A nanobody against a Bacteroidota thioredoxin

The site on this Bacteroidota thioredoxin is a patch of nonpolar helical side chains bordered by charged residues. A binder has to cover that greasy surface closely while accommodating the charges and the exposed backbone around it.

Target sequence: MYKALFFIAVMTLYSNIHAQQNQVVFDTIAKKDILIGECNREGLMLPVFAEFYSLEYGSYNPDPETLPLLAAFGNDYRIVIVMASWCGDSKEQVPRFLKIADSFGFPEADIRIFSVDKNKTASGFEDELVLYNVSLVPTFIFYRGDEEFGRIVETPVESLEKDWLKILVK

Starting nanobody (VHH): QVQLVETGGGLVQAGGSLRLSCATSGFTSDVKYSGWYRQAPGKERELVASINNRGRLNYADSVKGRFTISRDNAKNTISLEMNSLKPDDTAVYYCNIFRVGDGLVLNWGQGTQVTVSS

This is the structural model for those sequences.
Amino acid sequence: MYKALFFIAVMTLYSNIHAQQNQVVFDTIAKKDILIGECNREGLMLPVFAEFYSLEYGSYNPDPETLPLLAAFGNDYRIVIVMASWCGDSKEQVPRFLKIADSFGFPEADIRIFSVDKNKTASGFEDELVLYNVSLVPTFIFYRGDEEFGRIVETPVESLEKDWLKILVK
Amino acid sequence: QVQLVETGGGLVQAGGSLRLSCATSGFTSDVKYSGWYRQAPGKERELVASINNRGRLNYADSVKGRFTISRDNAKNTISLEMNSLKPDDTAVYYCNIFRVGDGLVLNWGQGTQVTVSS
């Protein structure tokens, strides 16, 4: 009796954790399926985004001289990515950004990703997304604790890895 | 005009020590990062040690506890103290610096040979 109740409670808790990530909904404004809310790498590999993730992650070659410099400034910060699965710049830049992070060993656990609709919001995350103050996607926001110390908006000025480095050396 | 000149390389027996020095000149912008790299024949260049402008140190796992990087801002030099040398440490050693001037600028030295005999 206790084993069955415990097993049900664990399965329910496990299901609730997974139900908050990687949601795909039909968006009536975009007239297609979109990724909405908080997501991870598995979410970016869902059919709605997998083509773009595979293409850009696979083909992007971060500058090899910049990668050691990125690593030299440590990983004592976290990153929030606000993107949209329907956005051309997000399709190009988000997989490239993640390729850079992987290439110099930035922890995946320190990157949070939110995918938004045409109004730049997501059901269940409205209050948090307002705090990020994002008007263009993708946006990559750099935090030390609760303090933002830089962002990359839409596309880089030089390259993603060099713009990233410029933020770290401020 | 920018120059990085490595000195202190040479032949040493295993278990010995060397001190490499990198003299830097020809610039006015603040140095954000200084590094020592090495390249053995047939291998890719690898980071050995680095120090950034906030004092953060990085070392390759193969040299931790044996090598020490330091920077002397008054003399514009970057040093690498190498103790307990092994034949696997045999390589050309290069220094570099990273600066922010009118853009991101990375400068490299010409390299100095270190040979560790068994």

Every structure and binding outcome here is predicted by computation, and none has been measured. Residues are numbered sequentially along each chain, not by an antibody scheme. Each mutant is built on the running best and compared with it, and its swaps are kept only if it takes over.

1. Y33→M replaces a CDR1 tyrosine that lies against target L69, A72 and F73. The swap is expected to hurt binding. The mutant has no reliable docked pose, so the reason is uncertain, but a flexible methionine may be a poor substitute for a broad, rigid ring.

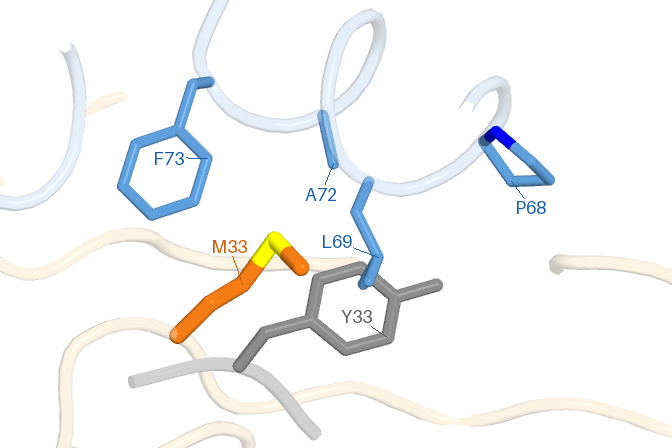
Y33→M is shown near target P68, L69, A72 and F73, with the old side chain gray, the new one orange and target residues blue. These views use one predicted model apiece and draw its polar contacts as dashes; the text counts only contacts that most of the models share.

2. S50→T changes a CDR2 serine that grazes target A72, and L106→M a CDR3 leucine resting on target E65 and L69. Together they are expected to hurt badly. The nanobody cannot be placed with confidence, and although both swaps look conservative, either could be responsible.

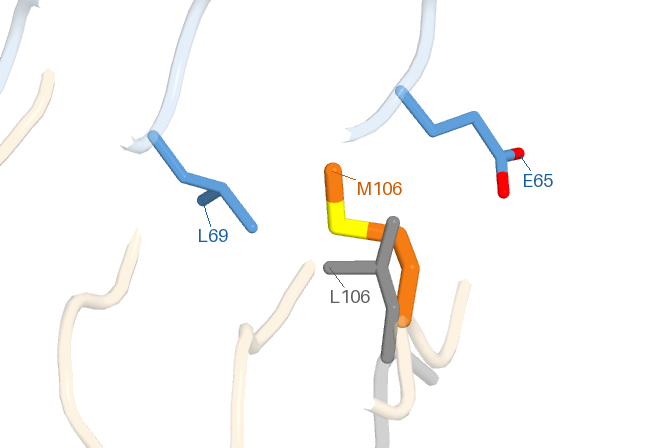
L106→M is shown near target E65 and L69, with the mutant laid onto the earlier design's pose.

3. N52→T and R56→M both fall in CDR2, where the asparagine hydrogen-bonds to the backbone of target A72 and touches F73, and the arginine lies along target F73 and G74. This pair is expected to help greatly, and the mutant becomes the running best. Binder T52 now sits against target A72 and F73, binder M56 meets the same phenylalanine, and framework W108 gains packing against target E65. Nonpolar contact here may be worth more than the lost hydrogen bond, though neither swap can be credited alone.

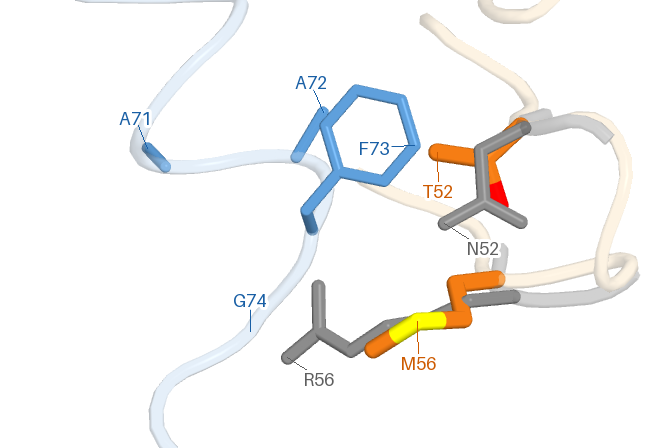
R56→M and N52→T are shown near target A71, A72, F73 and G74.

4. T52→H puts an imidazole where threonine touches target A72 and F73. It is expected to hurt severely. No convincing complex emerges, perhaps because a larger, polar ring is hard to bury against these nonpolar side chains.

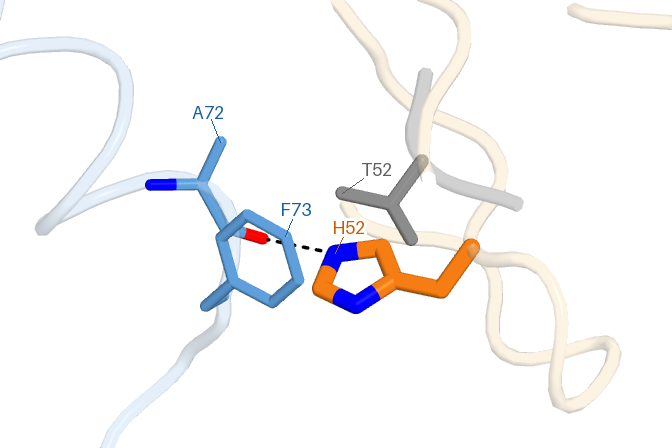
T52→H is shown near target A72 and F73.

5. L104→I and L106→R alter two CDR3 leucines, the first in contact with target K162 and K166, the second with target E65. The combination is expected to hurt a great deal and yields no dependable pose. Arginine could in principle pair with the glutamate, but the leucines may serve better by covering the hydrocarbon stems of these charged residues.

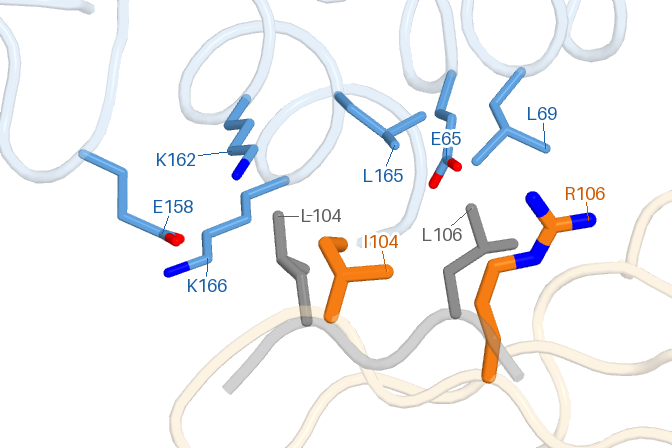
L104→I and L106→R are shown near target E65, L69, E158, K162, L165 and K166.

6. K32→L replaces a CDR1 lysine leaning on target V169, while M56→F replaces the methionine on target F73. These swaps are expected to hurt substantially. Each new side chain keeps its partner, but binder F98 loses target V169 and binder L104 loses target K162. The new shapes may shift the nanobody enough to loosen CDR3.

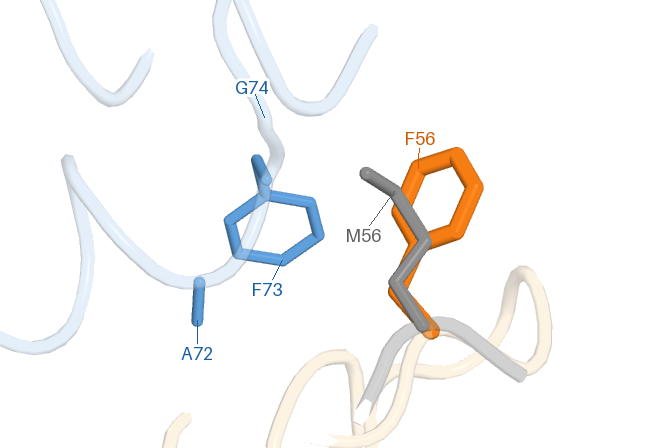
M56→F is shown near target A72, F73 and G74.

7. F98→W enlarges a CDR3 ring nestled among target L69, L165 and V169. The swap is expected to hurt badly, and the binding geometry becomes uncertain. A plausible reading is that the indole is too big for the space between these helical residues.

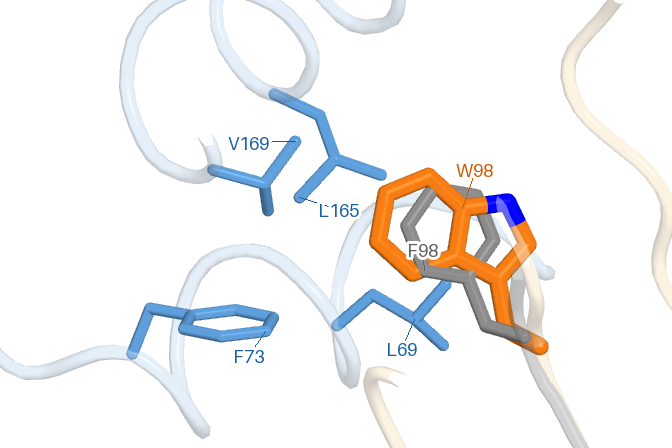
F98→W is shown near target L69, F73, L165 and V169.

8. Y33→T exchanges the ring on target L69, A72 and F73 for a short branched side chain, and S50→V replaces the serine at the edge of target A72. This mutant is expected to hurt binding heavily. It has no trustworthy pose. Loss of the tyrosine's coverage would fit the Y33→M result, although the valine may contribute.

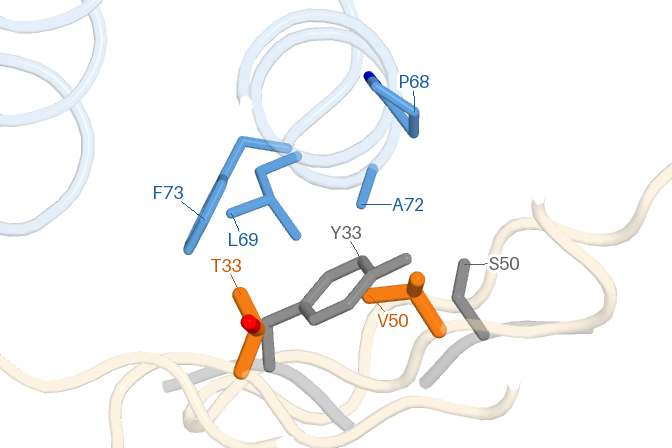
Y33→T and S50→V are shown near target P68, L69, A72 and F73.

9. K32→F changes the lysine on target V169, and L106→D the leucine on target E65. The pair is expected to hurt. Binder F32 reaches target L69, F73, L165 and V169, and CDR2 gains hydrogen bonds to the target backbone, but binder D106 finds no stable partner. Binder Y33 also loses target F73, and binder F98 loses target L165. The added ring may compete with existing ones, and target E65 may repel the aspartate.

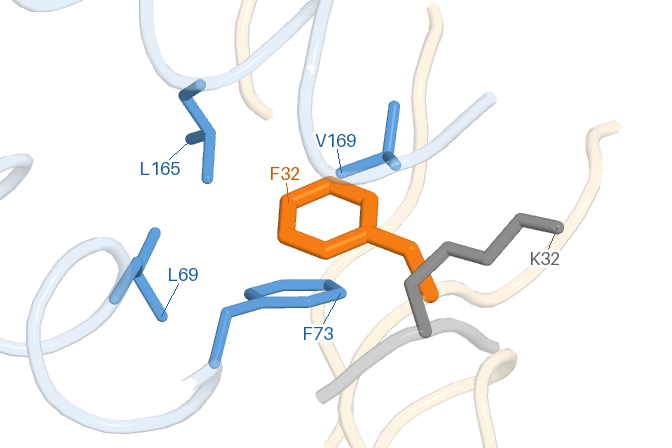
K32→F is shown near target L69, F73, L165 and V169.

10. K32→V shortens the side chain on target V169, and T52→N returns asparagine to the spot where threonine meets target A72 and F73. Together they are expected to hurt greatly, with no credible docking. That is consistent with a preference for threonine at binder position 52, but the valine prevents a clean test.

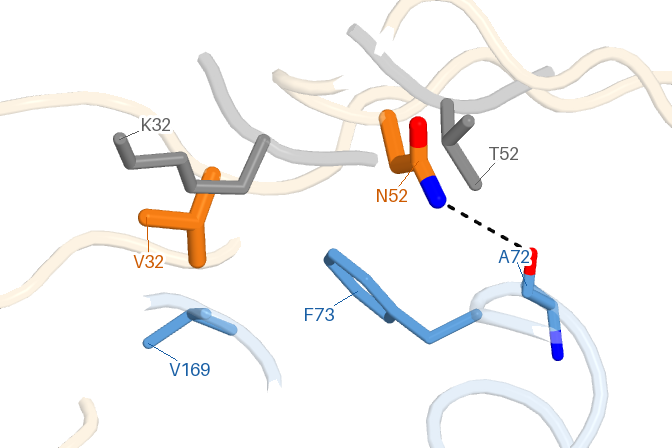
T52→N and K32→V are shown near target A72, F73 and V169.

11. N58→T changes a CDR2 asparagine that initially hydrogen-bonds to the backbone of target A71 but has no consistent partner in the running best. The swap is expected to help and is carried forward. The threonine only brushes target A72, so the contacts do not explain the gain.

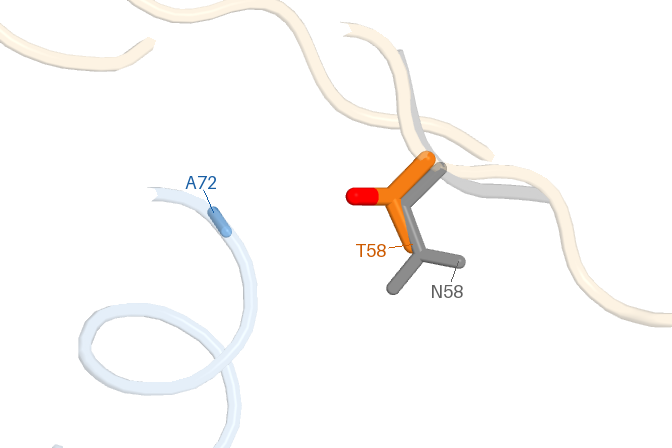
N58→T is shown near target A72.

12. M56→R restores arginine where methionine touches target F73, and F98→L replaces the ring among target L69, L165 and V169. The combination is expected to help, giving a new running best. Binder R56 hydrogen-bonds to the backbone of target A71 and A72 and stretches along A72, F73 and G74, while binder L98 keeps target L69 and L165. Binder L104 trades target K162 for L165, binder L106 regains target L69, and binder R54 bonds to the backbone of target K170. Arginine's backbone bonds, a closer CDR3 fit around the smaller leucine, or both could account for the gain.

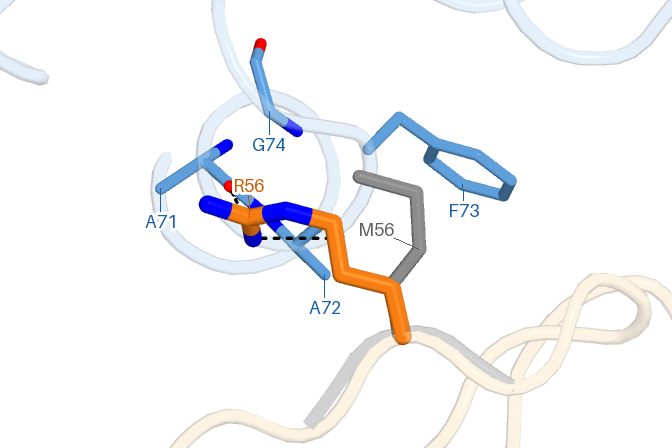
M56→R is shown near target A71, A72, F73 and G74.

13. L98→I moves the branch point of the side chain touching target L69 and L165. It is expected to hurt sharply. Isoleucine retains only target L69, binder L106 loses that same residue, and framework R45 loses a salt bridge to target E65. Since size and hydrophobicity hardly change, shape is the likely cause.

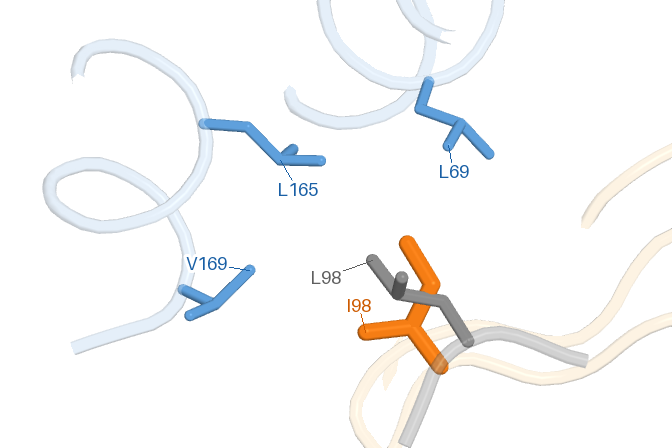
L98→I is shown near target L69, L165 and V169.

14. R54→F replaces a CDR2 arginine that bonds to the backbone of target K170 and sits near the like charge of target R144, while L98→E replaces the leucine on target L69 and L165. The two are expected to hurt severely, and no pose is well supported. Burying a carboxylate among leucines probably outweighs any relief of repulsion, though the lost hydrogen bond may matter too.

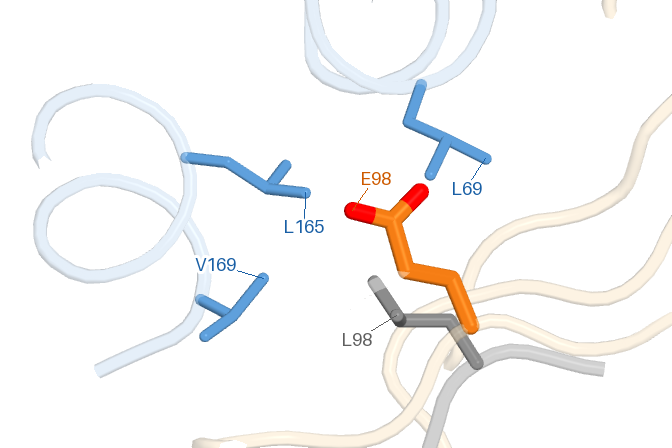
L98→E is shown near target L69, L165 and V169, with the mutant laid onto the earlier design's pose.

15. T52→F puts a phenyl ring where threonine meets target A72 and F73. The swap is expected to hurt. The ring keeps both partners and adds target V169, and CDR2 gains backbone hydrogen bonds and a salt bridge from binder R56 to target D76. However, binder Y33 comes off target A72 and F73, and framework Y37 off target P68. The extra bulk seems to displace contacts worth more than those it creates.

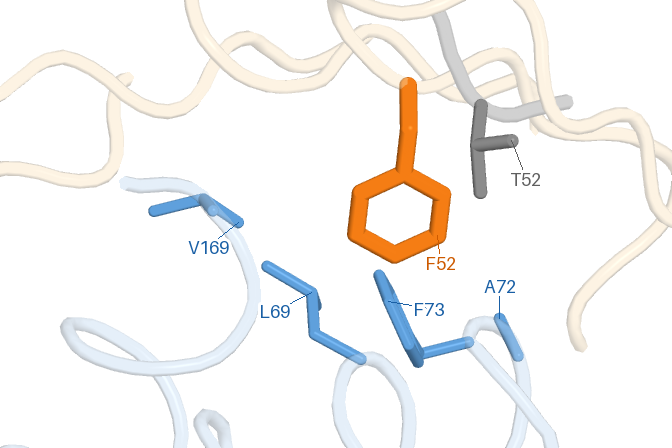
T52→F is shown near target L69, A72, F73 and V169.

The best design overall is mutant 12, which is predicted to bind far better than the start, with a confidently modelled interface. It carries N52→T, N58→T and F98→L, with position 56 back at arginine.

Final sequence: QVQLVETGGGLVQAGGSLRLSCATSGFTSDVKYSGWYRQAPGKERELVASITNRGRLTYADSVKGRFTISRDNAKNTISLEMNSLKPDDTAVYYCNILRVGDGLVLNWGQGTQVTVSS

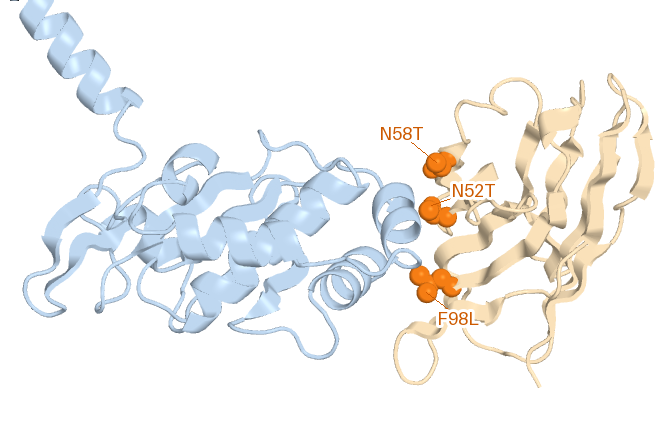
The final complex is shown with the target pale blue, the binder pale orange, and N52→T, N58→T and F98→L as orange spheres.

The predictions favor a binder that covers the nonpolar patch with closely fitted side chains. That means a tyrosine ring at position 33 over target L69, A72 and F73, a compact threonine at 52 beside it, and leucine at 98 spanning target L69 and L165. Leucines at binder positions 104 and 106 extend the cover toward the charged border, although swaps there, like those at 32 and 50, are tested only in pairs.

Around the edge, the favored design uses its R54 and R56 to bond to the target backbone, and its framework R45 and W108 to engage target E65. Threonine is preferred to asparagine at binder position 58, for no evident structural reason. The predictions argue against removing the binder's ring at 33, adding a ring at 52, or placing tryptophan, isoleucine or probably a charge at 98. They also caution against gaining contacts at the expense of those that binder positions 33 and 98 already make.